The target is N-formylglutamate amidohydrolase from Rhodobacterales.

Target sequence: MEQTPLPPLLGPTEGPPVEILGEGGSGIVLACEHASHTVPEALDGLGLAEADRTSHAAWDPGARALGLALSARLDAPLVAARFSRLVHDCNRPDGADDAMPEQVERITVPGNRAITPPARAARIAALAQPFHAALSDQLDAAGPEAVLVTIHSFTPVWHGTPRDTQIGFLHDADDRLVKAMAKAPGLSLPVAINSPYGPQDGVTHTLIRHALPRGALNVMVEIRNDLLADATGIAAIADELTRALTHGLAACGHAAMACKEGRT

Starting nanobody, numbered sequentially along its chain: QVQLVESGGGLVQAGGSLRLSCAASGSLDGLGLYGWYRQAPGKQRELVAAISFLDSTFYADSVKGRFTISRDNAKNTVYLQMNSLKPGDTAVYYCNLELETLERLDDYWGQGTQVTVSS

Backbone model:
Amino acid sequence: MEQTPLPPLLGPTEGPPVEILGEGGSGIVLACEHASHTVPEALDGLGLAEADRTSHAAWDPGARALGLALSARLDAPLVAARFSRLVHDCNRPDGADDAMPEQVERITVPGNRAITPPARAARIAALAQPFHAALSDQLDAAGPEAVLVTIHSFTPVWHGTPRDTQIGFLHDADDRLVKAMAKAPGLSLPVAINSPYGPQDGVTHTLIRHALPRGALNVMVEIRNDLLADATGIAAIADELTRALTHGLAACGHAAMACKEGRT
Amino acid sequence: QVQLVESGGGLVQAGGSLRLSCAASGSLDGLGLYGWYRQAPGKQRELVAAISFLDSTFYADSVKGRFTISRDNAKNTVYLQMNSLKPGDTAVYYCNLELETLERLDDYWGQGTQVTVSS
Repeated sequence: MEQTPLPPLLGPTEGPPVEILGEGGSGIVLACEHASHTVPEALDGLGLAEADRTSHAAWDPGARALGLALSARLDAPLVAARFSRLVHDCNRPDGADDAMPEQVERITVPGNRAITPPARAARIAALAQPFHAALSDQLDAAGPEAVLVTIHSFTPVWHGTPRDTQIGFLHDADDRLVKAMAKAPGLSLPVAINSPYGPQDGVTHTLIRHALPRGALNVMVEIRNDLLADATGIAAIADELTRALTHGLAACGHAAMACKEGRT
Repeated sequence: QVQLVESGGGLVQAGGSLRLSCAASGSLDGLGLYGWYRQAPGKQRELVAAISFLDSTFYADSVKGRFTISRDNAKNTVYLQMNSLKPGDTAVYYCNLELETLERLDDYWGQGTQVTVSS
């Protein structure tokens, strides 16, 4: 006897789980795994109060807006997740325990307690798989010199401790682009390598999954979110990152991309 | 709160043109991304075009070269100029505004306007 199938996780008006914005041409592909705090209607807010459901535990405030600004400057598509990292964090392996966390900092996530195997599978199929398929397709379309740049933000205070890092260039095993970006002249703000996080924190899954197997130049960018509070701040950070990327890519032998940057 | 009111839909012959308008009112503080989405019966709602707070524009492949999104900040109004319309463009078109602050991302939708393209 066939069992009655579970209702679809995403309703017909909730749209696709991933958005792709912007046109390619430079070979750069931008990704934002934590672009939205939206929880699918079927999950009833994961049992969270509104303040927790919209907090930095659920998304990276400002990162999507920064990604849009970079897409325009770099002639690069942005692949952005449309649902909260609390439902399934696309920057974690499919179905990993920390991809559907029961707690983040001081916030308990009731809707992530005792998730059944079918419910876990539904989240993977509805969110993680489409996001990574879309990202893989964009990297394939960008060609053999594809470059992966992931865009993240972080809170100035974490577990009660202030964090001085403003701009972090993070890498996993492949540090070629990060080292070159860190040497860019003319940056107005200090940059830190593998700060506030690094690979030991398990935060580089997207790079490992998509860039390392391709041998693609890559970087994970972390911006302290107080720097992304308005259009002026976002434009300033986008200018800094464009300058660092243009320098870094040229230094890594990707000079054709730097010539196109002047068209913004 | 924010309200979005669409206008400009209707019936048009294939090859014709329509211009959709969406007027936004209310508290518009934040970083805005305006979008036009469409939904045909039995299909998922899909993005057609978007324009960011930096005036960067984005288009679905199916409408590139035929549709143009623009905005008038003085009127808080976004437009979709639809040229060379095809029967496959028949759908309800929705205006969307995503309004972002560091505290939240709010998502506002209009009621929709029907566009019907006859062969």

Every structure and every change in binding here is a prediction, not a measurement.

## Mutant 1: position 103

Q: True or false: leucine in place of the binder's Glu103 would cost some binding.

A: True, predicted binding falls sharply, so the starting design stays. Glu103, in CDR3, only grazes the target's Thr54, and with leucine the binder finds no reliable pose. So light a contact doesn't explain the loss, though the glutamate may help the loop hold its shape.

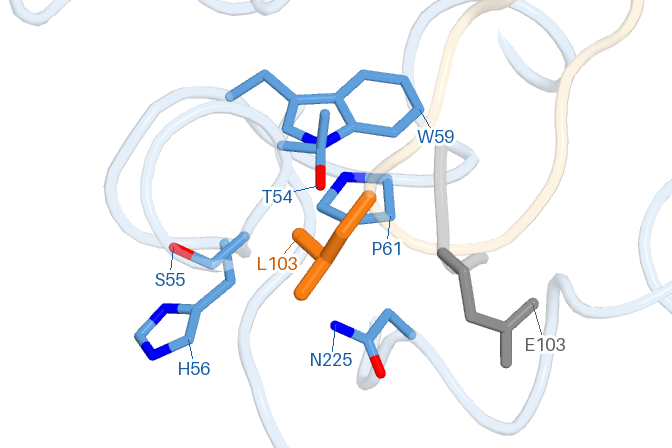
Leucine in place of Glu103, laid onto the earlier pose near the target's Thr54 and Trp59, with the old side chain gray, the new one orange and target residues blue. Dashes in these pictures mark polar contacts in a single prediction; the text follows the consensus of the predictions, so the two can differ.

## Mutant 2: positions 52 and 105

Q: Rate asparagine in place of Ser52, plus arginine in place of Leu105, as positive, negative or null for affinity.

A: Strongly positive, by prediction, and both edits carry forward. In CDR3, Leu105 lay against the target's Ser36 and Trp59. Arginine keeps the Trp59 contact and a backbone hydrogen bond to His37, and adds a hydrogen bond to the backbone of Ala35. It also rests against the target's Arg64, despite their like charges. In CDR2, Asn52 brushes the target's Leu68, where serine had no steady contact.

Arginine plausibly suits this spot because it can both pack and donate hydrogen bonds, but neither edit is tested alone, so neither can claim the gain.

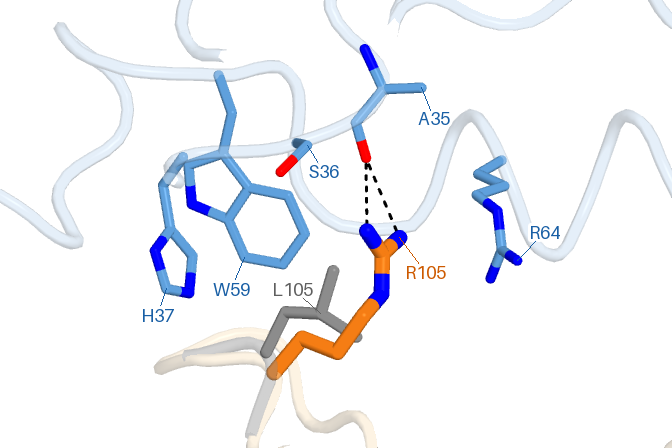
Arginine in place of Leu105, with the target's Ala35, Ser36, His37, Trp59 and Arg64.

## Mutant 3: positions 53 and 100

Q: If we put tyrosine in place of both Phe53 and Glu100, do we lose affinity?

A: Yes, predicted affinity drops steeply, and we keep mutant 2. Phe53, in CDR2, sat on the target's Ala65, Ala231 and Ile234, while Glu100, in CDR3, lay against Trp59 and hydrogen-bonded to the backbone of Gly62. The mutant has no dependable pose. A hydroxyl may be unwelcome on the nonpolar patch, or a ring may not fit where the glutamate did. We can't tell which.

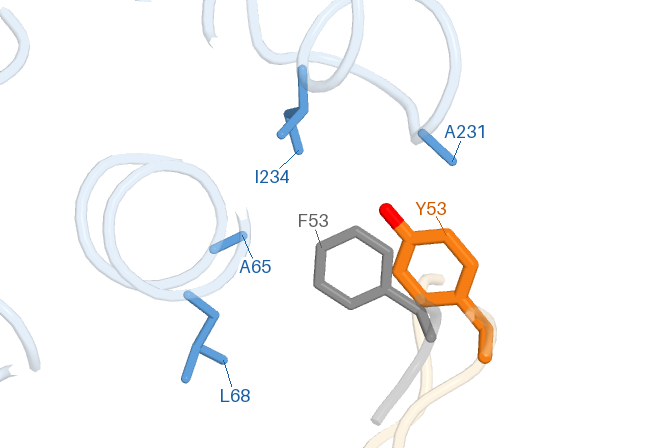
Tyrosine in place of Phe53, laid onto the earlier pose beside the target's Ala65, Leu68, Ala231 and Ile234.

## Mutant 4: position 31

Q: Claim: arginine in place of Leu31 makes a better binder than the best design so far. Agree or disagree?

A: Disagree; it is predicted to bind much worse and is dropped. Leu31, in CDR1, rested on the target's Asp230 and Ala231. Arginine touches Asp230 and Ile234 and hydrogen-bonds to the backbone of Ala229, but leaves Ala231 and forms no salt bridge with the aspartate. That hydrogen bond may not repay the cost of bringing a charge onto a largely nonpolar surface.

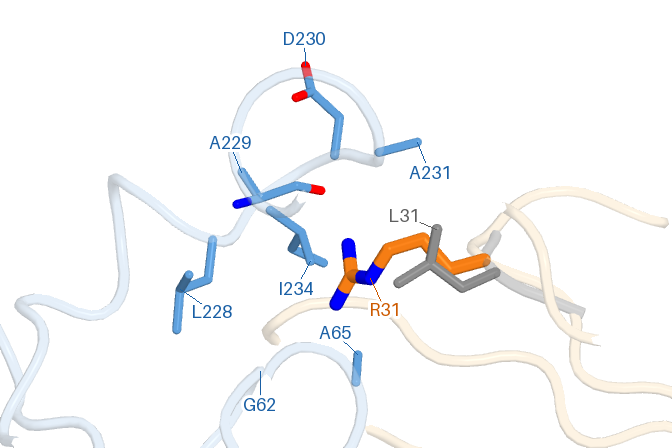
Arginine in place of Leu31, with the target's Ala229, Asp230, Ala231 and Ile234.

## Mutant 5: position 58

Q: What's the effect on binding of arginine in place of Phe58?

A: Negative, with a large predicted loss, so phenylalanine stays. This CDR2 ring lay on the target's Leu21, Gly22 and Leu68 in the starting design, though in mutant 2 it only skims Gly22. Arginine makes glancing contact with Ile20 and Leu21, and the binder's Phe53 slips off Ala231. These nonpolar neighbors probably suit a ring better than a charge.

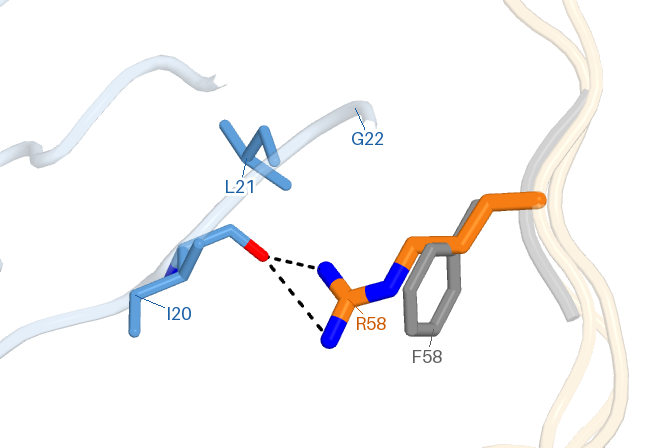
Arginine in place of Phe58, beside the target's Ile20, Leu21 and Gly22.

## Mutant 6: position 28

Q: What happens to binding with isoleucine in place of Leu28?

A: It likely goes up, making this the best design so far. Neither side chain at this CDR1 position has a steady contact with the target, so any effect is presumably indirect. The binder's nearby Leu31 regains a contact with the target's Ile234, hinting that the loop settles differently.

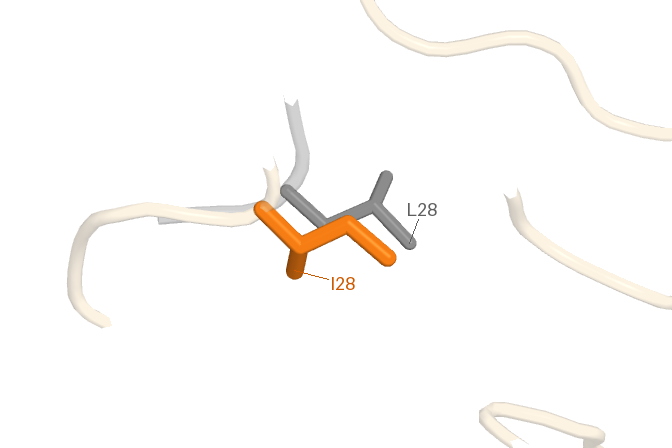
Isoleucine in place of Leu28, with no target residue close enough to be drawn.

## Mutant 7: position 59

Q: True or false: phenylalanine in place of the binder's Tyr59 would cost some binding.

A: False; predicted binding is about the same, and we stay with mutant 6. The edit removes only a hydroxyl from a CDR2 residue that has no lasting contact with the target before or after.

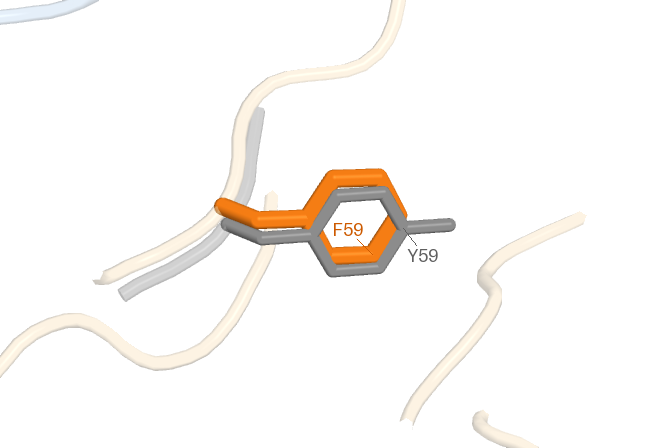
Phenylalanine in place of Tyr59, with no target residue near enough to appear.

## Mutant 8: position 56

Q: Rate asparagine in place of Ser56 as positive, negative or null for affinity.

A: Positive, most likely, and this becomes the best design so far. Serine, in CDR2, hardly reached Ala72 on a target helix, whereas asparagine sits against it. The longer side chain seems to close a small gap while staying polar. The gain comes even though the binder's Leu31 lets go of Ile234 again.

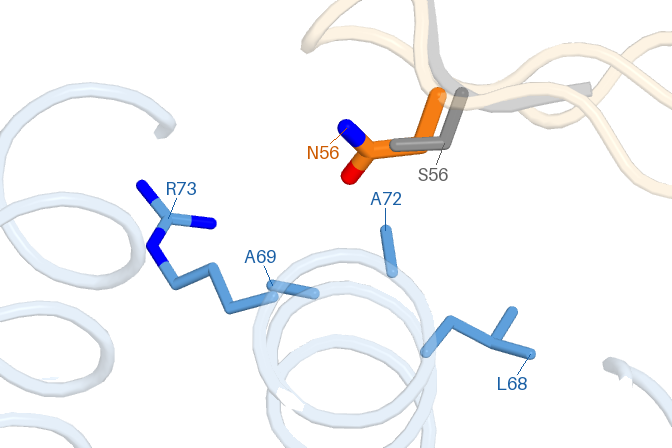
Asparagine in place of Ser56, with the target's Leu68, Ala69, Ala72 and Arg73.

## Mutant 9: position 98

Q: If we put tyrosine in place of Glu98, do we lose affinity?

A: Yes, predicted affinity falls a long way, so glutamate stays. This CDR3 residue formed a salt bridge with the target's Arg64. In the mutant the binder shifts, and tyrosine lands on the target's Arg209 and Pro213. The binder's Leu31 comes off Ala231, and its Phe58 leaves Leu21 and Gly22. The salt bridge appears to help fix the whole pose.

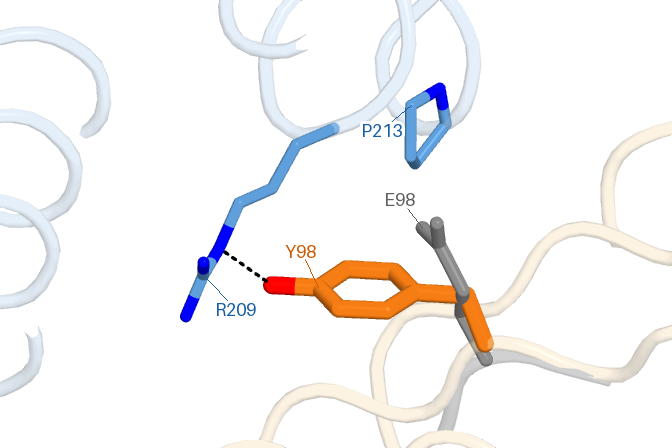
Tyrosine in place of Glu98, with the old binder laid onto the new pose near the target's Arg209 and Pro213.

## Mutant 10: positions 33 and 56

Q: Claim: glutamine in place of Leu33, with serine in place of Asn56, beats the best design so far. Agree or disagree?

A: Disagree; its predicted binding is far weaker, and neither edit is kept. Leu33, in CDR1, packed against the target's Leu68, whereas glutamine only brushes Leu21, Arg64 and Leu68. Serine loosens the contact with Ala72. The binder's Leu31, Leu54 and Lys64 lose contacts too, while its framework picks up the target's Pro12 and Thr13.

Undoing mutant 8's edit presumably explains part of the loss, and giving up leucine-on-leucine packing may explain more.

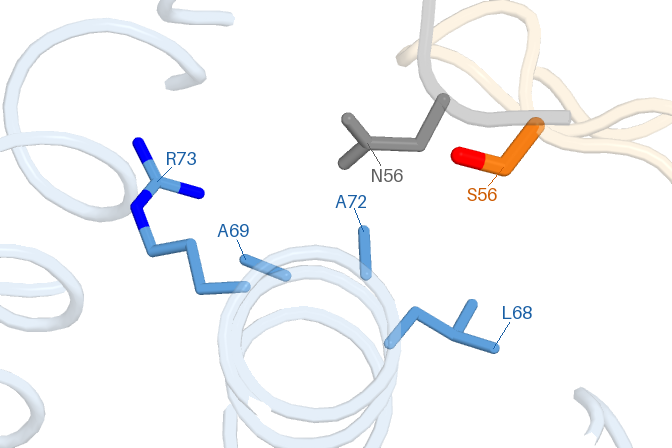
Serine in place of Asn56, with the target's Leu68, Ala69, Ala72 and Arg73.

## Mutant 11: position 54

Q: What's the effect on binding of valine in place of Leu54?

A: Negative, and heavily so in the prediction, so leucine stays. From CDR2, Leu54 reached the target's Ala235. Valine, a carbon shorter, holds no steady contact, and the binder's Leu33 and Phe53 lose Leu68 and Ala65 respectively. A new hydrogen bond from framework Gln39 to the backbone of the target's Pro12 doesn't compensate. Being nonpolar is apparently not enough here without the reach.

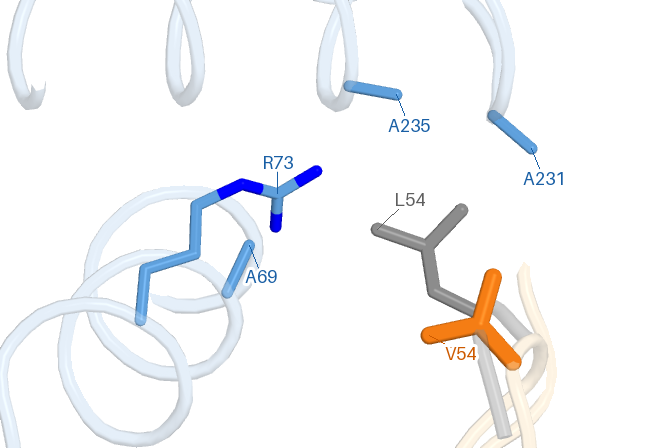
Valine in place of Leu54, with the target's Ala69, Arg73, Ala231 and Ala235.

## Mutant 12: position 33

Q: What happens to binding with tryptophan in place of Leu33?

A: It likely goes down a great deal, and the edit is discarded. Leucine fitted against the target's Leu68, but with tryptophan no convincing pose emerges. The double ring may be too bulky for the space beside that helix.

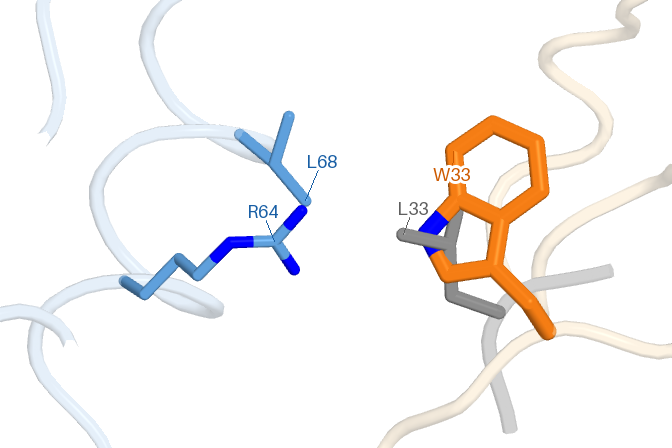
Tryptophan in place of Leu33, with the target's Arg64 and Leu68.

## Mutant 13: position 56

Q: True or false: leucine in place of Asn56 would cost some binding.

A: True, much of the predicted binding is lost, so asparagine stays. Leucine touches the target's Ala72 as asparagine did, but the binder's Leu33 loses Leu68 and its Leu54 loses Ala235. Taken with serine, this suggests the site wants both reach and polarity, though the Ala72 contact alone can't explain the difference.

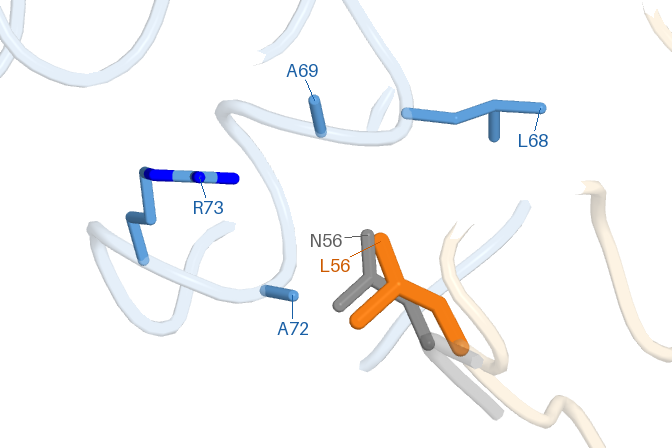
Leucine in place of Asn56, with the target's Leu68, Ala69, Ala72 and Arg73.

## Mutant 14: position 104

Q: Rate tyrosine in place of Arg104 as positive, negative or null for affinity.

A: Negative, most likely, so we keep arginine. This CDR3 residue lay against the target's Thr54 and formed a salt bridge with Glu50. Tyrosine preserves the packing but has no charge to offer the glutamate, which probably accounts for the loss. A new contact between framework Leu47 and the target's Leu21 doesn't make up for it.

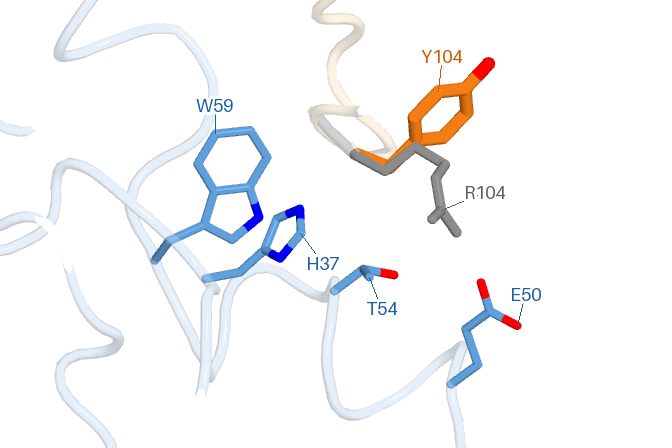
Tyrosine in place of Arg104, with the target's His37, Glu50, Thr54 and Trp59.

## Mutant 15: positions 31 and 58

Q: If we put proline in place of Leu31 and leucine in place of Phe58, do we lose affinity?

A: Yes, predicted affinity plunges, and both edits are dropped. Leu31 covered the target's Asp230 and Ala231, and Phe58 covered Leu21, Gly22 and Leu68. The mutant has no trustworthy pose. Proline could distort CDR1, and leucine offers less flat surface than a ring, but their effects can't be separated.

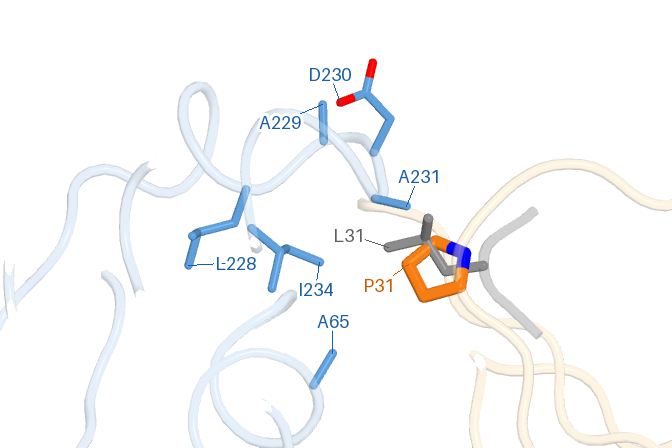
Proline in place of Leu31, with the target's Ala229, Asp230, Ala231 and Ile234.

## Mutant 16: positions 33 and 104

Q: Claim: methionine in place of Leu33, with lysine in place of Arg104, beats the best design so far. Agree or disagree?

A: Disagree; it is predicted to bind worse, so neither edit stays. Methionine still meets the target's Leu68. Lysine keeps the Glu50 salt bridge and the Thr54 contact, and also touches His37. Elsewhere, though, the binder's Phe53 lifts off Ala65, Ala231 and Ile234, while its Leu54 moves onto the latter two and its Leu31 onto Ile234. That rearrangement may be the cost, and either edit could be responsible.

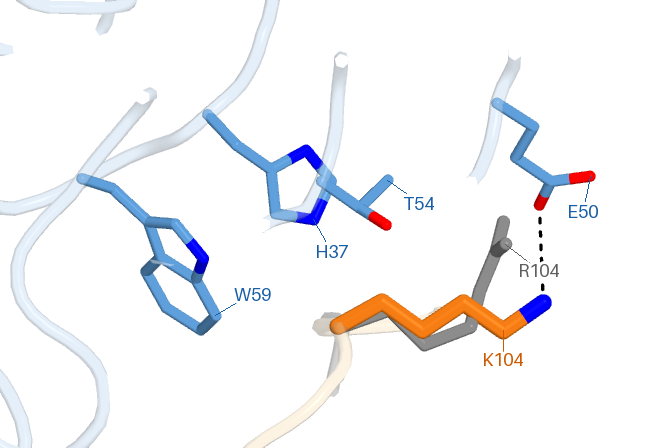
Lysine in place of Arg104, with the target's His37, Glu50, Thr54 and Trp59.

## What this target wants

The best design overall is mutant 8, with isoleucine in place of Leu28, asparagine in place of both Ser52 and Ser56, and arginine in place of Leu105. It is predicted to bind far better than the starting nanobody, with a confidently modelled interface.

Final sequence: QVQLVESGGGLVQAGGSLRLSCAASGSIDGLGLYGWYRQAPGKQRELVAAINFLDNTFYADSVKGRFTISRDNAKNTVYLQMNSLKPGDTAVYYCNLELETLERRDDYWGQGTQVTVSS

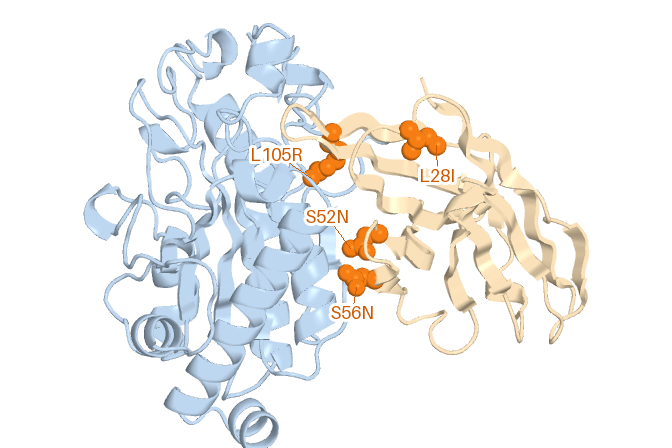
The whole final complex, with the target pale blue, the binder pale orange and the side chains that differ from the start as orange spheres.

From CDR1 and CDR2, the predictions favor closely fitted nonpolar side chains: Leu31 on the target's Asp230 and Ala231, Leu33 on Leu68, Phe53 on Ala65, Ala231 and Ile234, Leu54 on Ala235, and Phe58 on Leu21, Gly22 and Leu68. Beside the target's Ala72, they prefer asparagine at 56 to serine or leucine. Away from the interface, they favor isoleucine at 28.

From CDR3, they favor complementary charge, with Glu98 facing the target's Arg64 and Arg104 facing Glu50. The binder's Glu100, Glu103 and Arg105 add hydrogen bonds involving backbone atoms, with Arg105 favored as a pair with Asn52. Its Leu102, packed on the target's Pro61, Asn225 and Ala229, and its framework Lys64, paired with Glu23, also sit in the interface but go untested.

The predictions argue against a positive charge at 31 or 58, a bulky ring at 33, a shorter side chain at 54, leucine at 56 or 103, and trading away either CDR3 salt bridge.